# Designing an antibody against ribosomal protein bS6

The target is small ribosomal subunit protein bS6 from the Patescibacteria group.

Target sequence: MAKHGFYAKIKVTFMQYELVLVVKVGSDIAKASEAVKDLLEKTGYSIAVNEDWGKKKLAYPLKKQTEGHYLYFTIAGTVNPNLLHTKFKQDESILRMLVVRKEEEQNNNQIVK

Starting antibody Fv: VH: EVKLLESGPGLVQPSQTLSLTCTVSGFSLKNSPASWVRQPPGKGLEWIAAIYLLGFTLYNSALKSRLSINRDTSKSQVFLKMNSLQTEDTAIYFCTRRYDLSNTFYWGPGTMVTVSS VL: DIQMTQSPPSLSASLGDKVTITCQASQDVSKYVAWYQQKPGKAPRQLIRYASELELGTPSRFSGSGSGRDFSFSISNVASEDIASYYCLQNNSGMTFGAGTKLEIK

Folding the sequences together gives this model.
């Protein structure tokens, strides 16, 4: 109990993120989505929500595309999100990645734990 | 405690614009997507719109041309505007919040909007 | 648009019965289905998340199953407090509710 109490003070804090991936139109979206899910899980994230937003117009062309297929994820983990940028740069079908960290709430016990 | 509270005009006339406000507490709009759902009297639930942390919005495709969802995170408020109201837009309008760790939706009590001359 | 075809539109049950409600999605929605209970004049209450996981406070007589396109929701030992309308919701591509099932006790 005393030894366990010592280690109980060392918290592993899971952070939540909203992640949006813009995929090149004409790609196999189902395969792209599955590859993204696999990569996120192997990197140490859990996926709470996955949504398919379909095609949306881009504010300006990316890699000569005027539209993109938007995939949304809510993810949680302890891994530095900068690793996501590195891993997704290698995929030519990914036009853009956007990520935002969710702020920790004072009254949300799940964030503190 | 998570709370959502909708407020709106109650009675509006056809062709007018509906403006609804949802005031939230017990969580931050910077941490959760928010959305609007409506229910016509005696009918089922219909999702209307959602707004996400990165500012992306999604709309019910049948209503999209008449809808605008916005938020003011500093005031803990989510807004819905719907143009060109018709009597078929009479419904209870609910504000919802998604707690993303569990994909659980929290609901306000709803506000009744009646579109009638 | 994803459609959620919910059936039946109404059920009449005796206390203690087991009842089952189904929803079929028009395309694969993975596990992103929730089940709601709504009593007259009240906001919907979420009972089940991720197709089969009970929300905190949901009695164990409620259950859900399914993945992909076919989902079911069951109430064992139907009680008088279970009189309500029940809805499925998919939130994998936008949000779509089923048309609802009204449960009555005979």
């Amino acid at each position: 109990m005393a030894k366990h109490g010592f280690y109980a003070k060392i918290k592993v804090t899971f952070m939540q993120y909203e992640l949006v991936l813009v995929v090149k139109v004409g790609s196999d979206i189902a395969k792209a989505s599955e590859a993204v899910k696999d990569l996120l899980e192997k990197t140490g994230y859990s996926i709470a929500v996955n949504e398919d937003w379909g095609k949306k117009k881009l504010a300006y062309p990316l890699k000569k595309q005027t539209e993109g297929h938007y995939l949304y994820f809510t993810i949680a983990g302890t891994v530095n999100p900068n690793l996501l940028h590195t891993k997704f740069k290698q995929d030519e079908s990914i036009l853009r990645m956007l990520v935002v960290r969710k702020e920790e709430e004072q009254n949300n016990n799940q964030i503190v734990k | 405690e998570v709370k959502l509270l909708e407020s709106g005009p109650g009675l509006v006339q056809p062709s007018q614009t509906l403006s609804l406000t949802c005031t939230v507490s017990g969580f931050s709009l910077k941490n959760s997507p928010a959305s609007w759902v409506r229910q016509p009297p005696g009918k089922g639930l219909e999702w209307i719109a959602a707004i996400y942390l990165l500012g992306f919005t999604l709309y019910n495709s049948a209503l999209k041309s008449r809808l605008s969802i916005n938020r003011d995170t500093s005031k803990s408020q989510v807004f819905l505007k719907m143009n060109s109201l018709q009597t078929e837009d009479t419904a209870i309008y609910f504000c919802t919040r998604r707690y993303d760790l569990s994909n659980t939706f929290y609901w306000g009590p709803g506000t009744m909007v009646t579109v009638s001359s | 648009d994803i459609q959620m075809t919910q059936s039946p539109p109404s059920l009449s049950a005796s206390l203690g019965d087991k009842v089952t409600i189904t929803c079929q999605a028009s395309q694969d929605v993975s596990k992103y289905v929730a089940w709601y209970q709504q009593k007259p004049g009240k906001a919907p209450r979420q009972l089940i998340r991720y197709a089969s996981e009970l929300e905190l406070g949901t009695p164990s007589r409620f259950s859900g199953s399914g993945s992909g396109r076919d989902f079911s929701f069951s109430i064992s030992n139907v009680a008088s407090e279970d009189i309500a309308s029940y809805y499925c919701l998919q939130n994998n591509s936008g949000m779509t509710f089923g048309a609802g099932t009204k449960l009555e006790i005979k």

All structures and binding effects described here are computed, and none has been measured.

## CDR-H2 and the target's strands

What happens with H:Y52I, which puts isoleucine in place of a CDR-H2 tyrosine? Predicted affinity falls sharply. The tyrosine lies against target E18, E51, W53 and Y72 and hydrogen-bonds to E51. (H: and L: mark the antibody's heavy and light chains, each numbered sequentially; unprefixed residues are the target's.) With isoleucine, the model finds no reliable placement for the antibody, suggesting that the broad ring and its hydroxyl help anchor it.

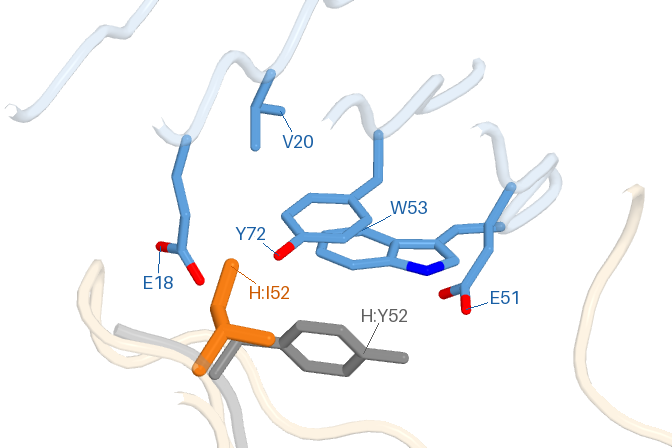
H:Y52I near target E18, V20, E51, W53 and Y72, with the old side chain gray, the new one orange and target residues blue. Throughout, dashed lines are the polar contacts of just the one model drawn; the discussion ignores those that don't recur across predictions.

How does the neighboring swap H:L53I fare? It is computed to be unfavorable. Both isomers touch E18, V100 and K102 and make a backbone hydrogen bond to E18, so the contacts do not explain the difference. Isoleucine branches closer to the backbone, which may suit this loop less well.

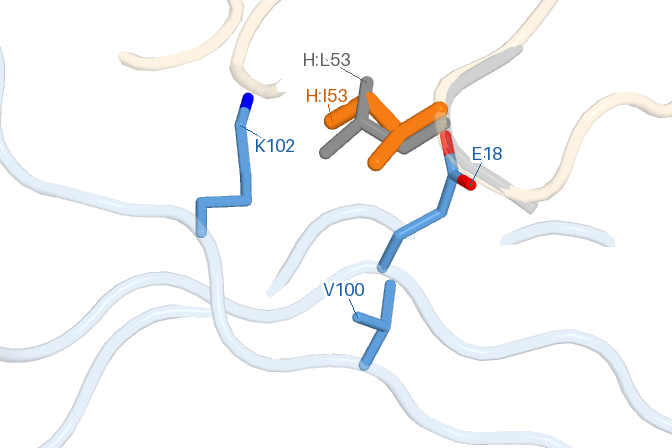
H:L53I with target E18, V100 and K102.

What if H:F56G removes a side chain from the same loop? The result is a large fall in predicted affinity. Phenylalanine rests on a hydrophobic patch formed by V20, W53, Y70 and L98, whereas the glycine mutant has no dependable bound structure. Glycine probably leaves that patch uncovered and may also loosen the loop.

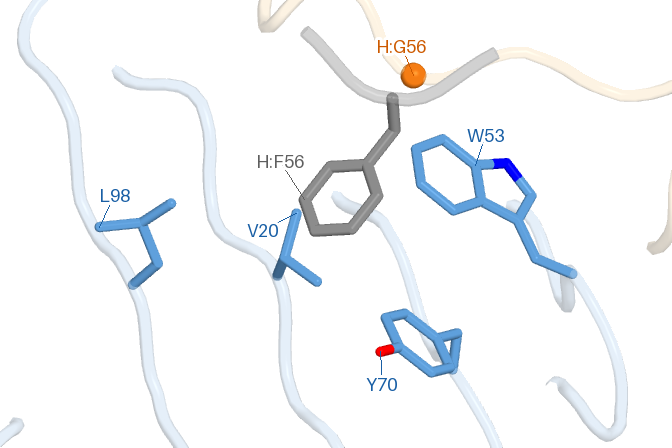
H:F56G with target V20, W53, Y70 and L98.

Can leucine stand in for tyrosine, as in H:Y52L? Predicted affinity falls. The antibody binds differently in the model, with H:L52 touching E92 instead of E18, E51, W53 and Y72. Neither aliphatic replacement reproduces the original arrangement, which points to a need for the ring, the hydroxyl or both.

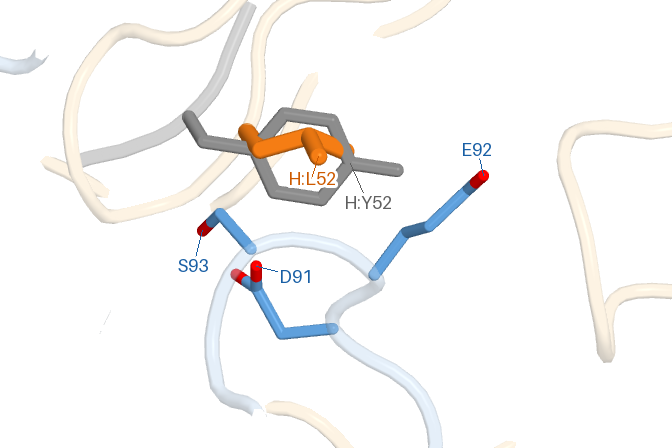
H:Y52L near target D91, E92 and S93, with the old binder overlaid on the new pose.

What does H:L58F do, further along CDR-H2? This mutation is computed to be unfavorable. The ring keeps leucine's contact with W53 and adds K56, while H:R97 and H:Y99 pick up E105. However, H:F56 loses V20, the hydrogen bonds from H:T57 to K56 and H:R98 to Y72 disappear, and H:D100 approaches the like-charged E18. The extra bulk seems to unsettle the surrounding fit, and the starting design remains the running best.

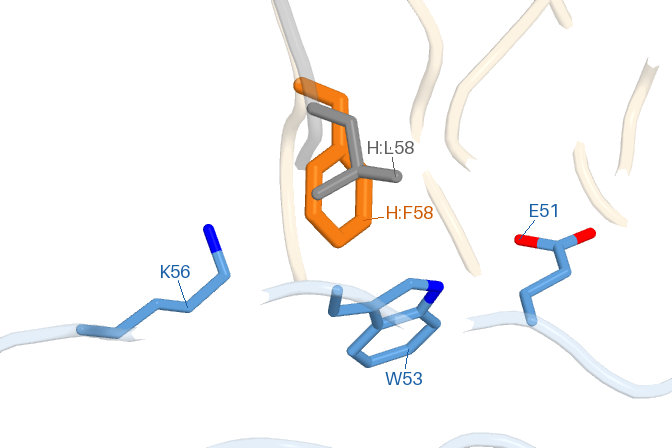
H:L58F with target E51, W53 and K56.

## The light chain and CDR-H3

What follows from L:Y50L in CDR-L2? Predicted affinity rises, and this mutant becomes the running best. Tyrosine touches A48 and hydrogen-bonds to its backbone, while leucine makes no consistent target contact. H:R98 also loses its hydrogen bond to Y72, and H:N103 its contact with V49. These losses do not explain the gain, though a smaller residue might let nearby loops settle more comfortably.

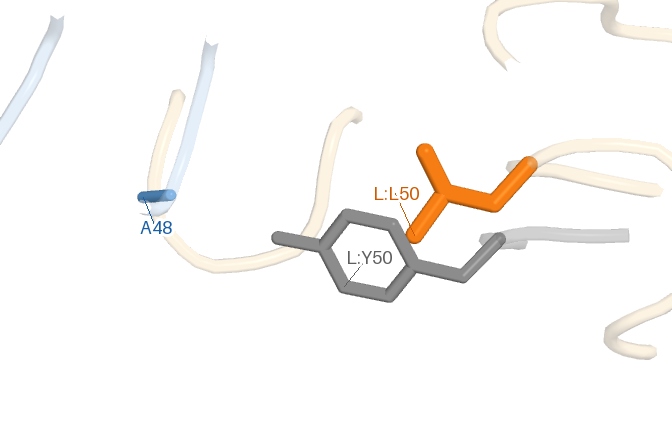
L:Y50L with target A48.

And L:N92Y, in CDR-L3? It is computed to be favorable and joins L:Y50L in the running best. Tyrosine preserves asparagine's backbone-to-backbone hydrogen bond with D52 and also lies along N50, E51 and D52. The gain plausibly comes from covering more of this strand, since even polar residues offer carbon surfaces for a ring to rest on.

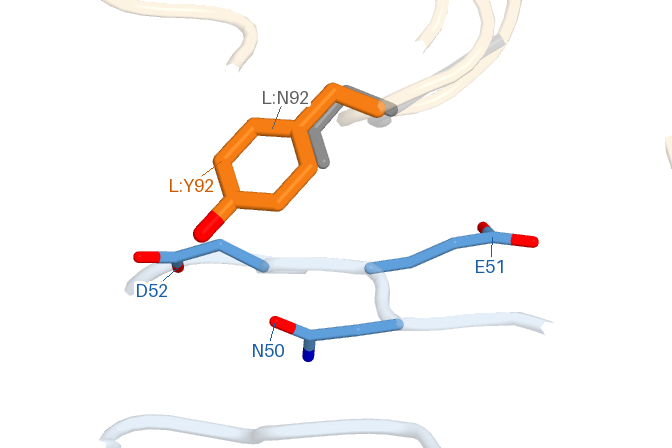
L:N92Y with target N50, E51 and D52.

What is the effect of H:D100N, which neutralizes a charge in CDR-H3? Predicted affinity falls. Asparagine retains the contacts with V49 and T74 and the hydrogen bonds to Y72 and T74, and adds one to E18, but it cannot form aspartate's salt bridge with K102. Elsewhere, H:L54 loses hold of E18, and H:N103 loses a hydrogen bond to the A48 backbone. The charge pair appears to be worth more than the new hydrogen bond.

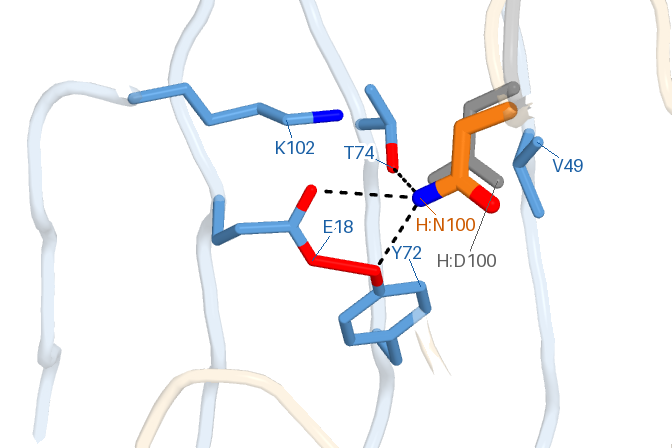
H:D100N with target E18, V49, Y72, T74 and K102.

How do L:N91K and L:Y92H behave together? The pair is computed to be strongly unfavorable. Asparagine at L:91 only grazes E51, and lysine only grazes N50 and E51, without forming a salt bridge. Histidine keeps the backbone bond to D52 and adds a hydrogen bond to the N50 backbone, but no longer rests against D52. Links from L:Y32 to the N50 backbone, H:D100 to Y72 and H:L54 to E18 are lost too. Either mutation, or both, could be responsible.

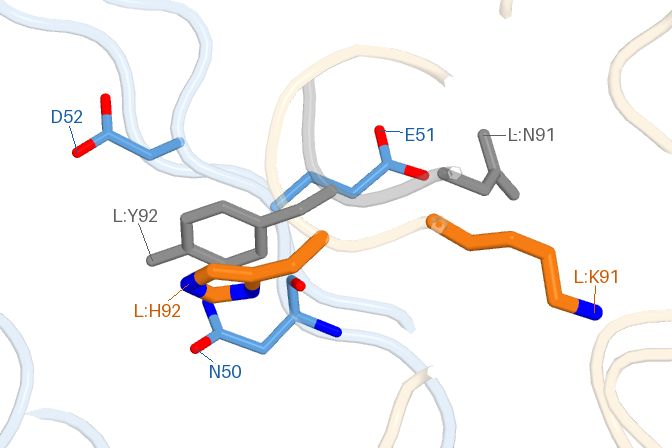
L:N91K and L:Y92H with target N50, E51 and D52.

## CDR-H1 and CDR-H2

What comes of combining H:N31W with H:F56H? Predicted affinity falls steeply. In CDR-H1, asparagine touches E103 and hydrogen-bonds to its backbone; tryptophan instead spreads across K102, E103 and E104, with a backbone hydrogen bond to K102. Histidine at H:56 keeps W53 but gives up V20, Y70 and L98. The antibody also shifts, and H:L54 loses contact with E18. Uncovering the hydrophobic patch would fit the H:F56G result, but the tryptophan may share the blame.

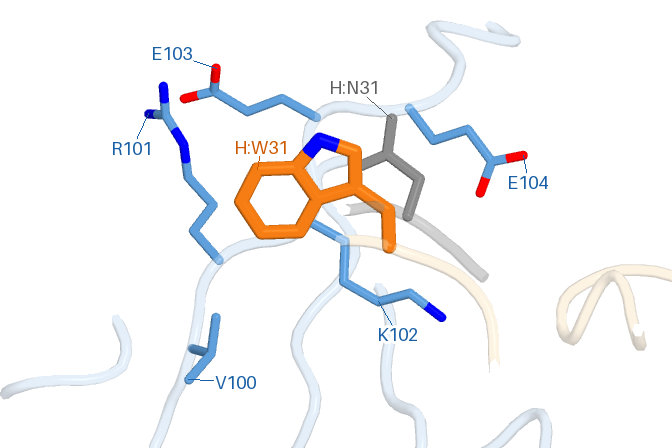
H:N31W with target V100, R101, K102, E103 and E104.

Does shortening a side chain with H:L54V matter? Predicted affinity is essentially unchanged, so the running best keeps leucine. Valine still touches E18, V20 and V100 and maintains the backbone hydrogen bond to E18. Only L98 drops out of reach, suggesting that this contact is dispensable.

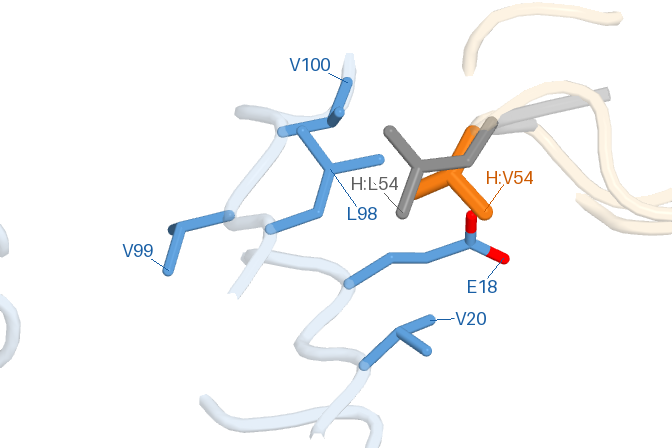
H:L54V with target E18, V20, L98, V99 and V100.

What about H:F27Q together with H:N31S? The combination is computed to be favorable, and both mutations enter the running best. Phenylalanine has no lasting target contact, while glutamine brushes E105 and Q106. Serine trades asparagine's hydrogen bond to the E103 backbone for one from its own backbone to K102, and touches both E103 and E105. H:Y99 now meets E105, and H:D100 makes a backbone hydrogen bond to it, despite their like charges, while losing its bond to Y72. The polar pair may help this target loop nestle against the heavy chain, though neither mutation can be credited alone.

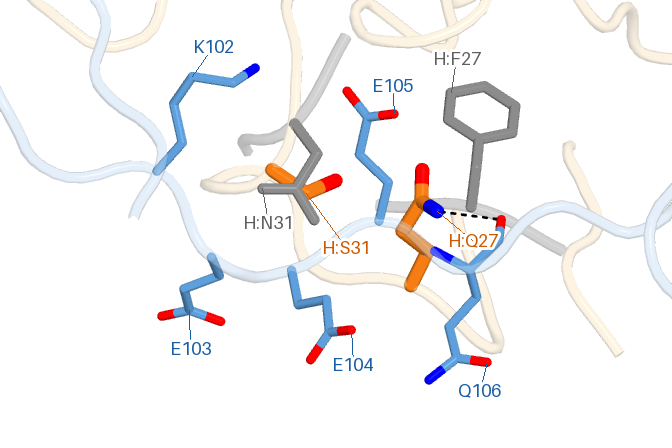
H:F27Q and H:N31S with target K102, E103, E104, E105 and Q106.

## The acidic edges around D52 and E105

What does a positive charge in CDR-L3 do, with L:S93R? The mutation is computed to be about neutral and is not kept. Arginine preserves serine's hydrogen bond to the D52 backbone, touches D52 and W53, and forms a salt bridge with D52. The cost of shedding water and ordering a long side chain may cancel those additions.

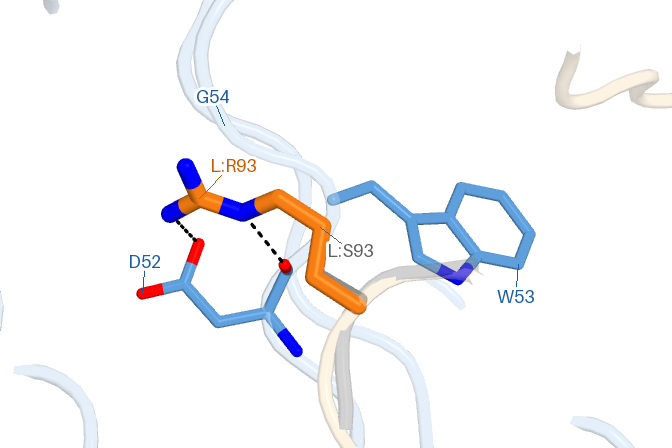
L:S93R with target D52, W53 and G54.

How does the antibody respond when H:Y99F removes a hydroxyl from CDR-H3? Predicted affinity holds about steady, and tyrosine stays. It touches E105 and N107, whereas phenylalanine touches only E105. Neither the hydroxyl nor the N107 contact seems to contribute much.

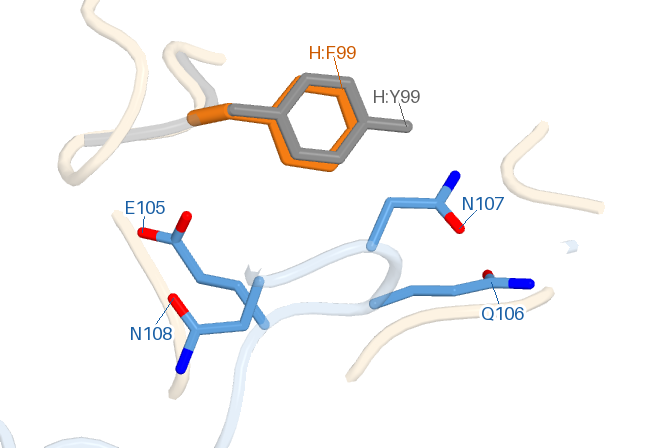
H:Y99F with target E105, Q106, N107 and N108.

What happens in CDR-H1 with H:K30Y? Predicted affinity falls. Both residues touch E103 and pair with it backbone to backbone, but in the mutant H:S31 and H:Y99 lose E105. The ring may displace the target loop. Lysine's charge may also suit this acidic stretch, although the salt bridge it makes with E103 in the starting design is absent from the running best.

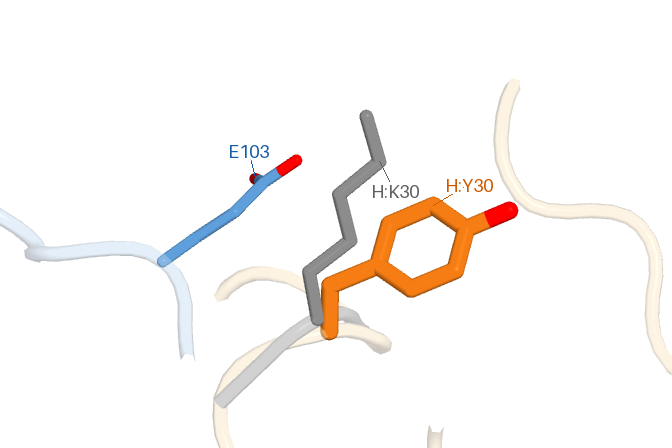
H:K30Y with target E103.

And if H:Y99N replaces that CDR-H3 ring with a small amide? There is little change in predicted affinity, and the running best stands. Asparagine keeps E105 and loses N107, while H:S31 gains a hydrogen bond to the E103 backbone and H:D100 regains one to Y72. Together with H:Y99F, this suggests a tolerant position that needs no ring.

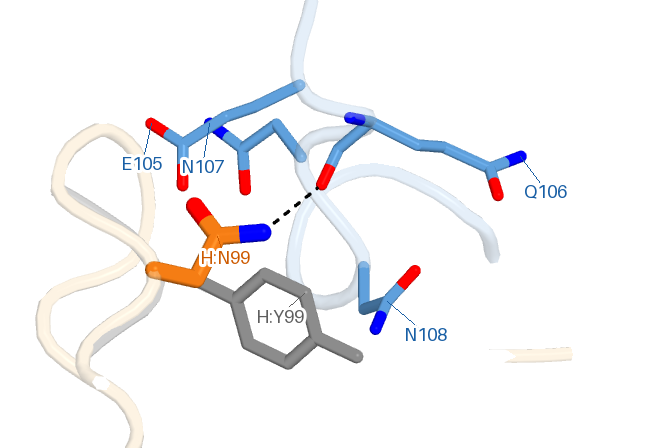
H:Y99N with target E105, Q106, N107 and N108.

## The whole interface

The best design overall carries H:F27Q, H:N31S, L:Y50L and L:N92Y. Its predicted affinity is far above that of the starting design, and its interface is modelled with confidence.

Final sequence: VH: EVKLLESGPGLVQPSQTLSLTCTVSGQSLKSSPASWVRQPPGKGLEWIAAIYLLGFTLYNSALKSRLSINRDTSKSQVFLKMNSLQTEDTAIYFCTRRYDLSNTFYWGPGTMVTVSS VL: DIQMTQSPPSLSASLGDKVTITCQASQDVSKYVAWYQQKPGKAPRQLIRLASELELGTPSRFSGSGSGRDFSFSISNVASEDIASYYCLQNYSGMTFGAGTKLEIK

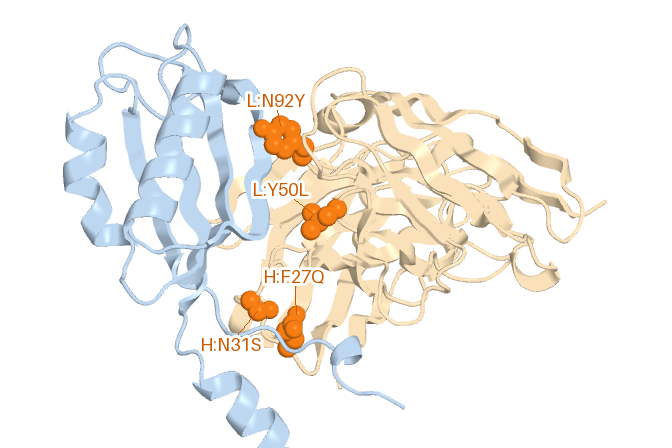
The final complex, with the target pale blue, the antibody pale orange and side chains that differ from the start as orange spheres.

So what does bS6 want from a binder? The predictions favor an aromatic core in CDR-H2: tyrosine at H:52 against E18, E51, W53 and Y72, and phenylalanine at H:56 over V20, W53, Y70 and L98. Around it, they prefer leucine at H:53 and H:58 and accept leucine or valine at H:54. They also favor aspartate at H:100 opposite K102, tyrosine at L:92 along N50 to D52, and leucine over tyrosine at L:50. Beside the acidic loop containing E103 and E105, they prefer lysine at H:30 and the pairing of glutamine at H:27 with serine at H:31. H:99 and L:93 tolerate the replacements tried, without predicted gain.

The predictions argue against stripping the core rings, neutralizing H:D100, or placing rings at H:30 or H:58. They also disfavor the pairs L:N91K with L:Y92H and H:N31W with H:F56H. On this target, they favor added contacts only when the surrounding fit survives, and even then a new salt bridge may bring no benefit.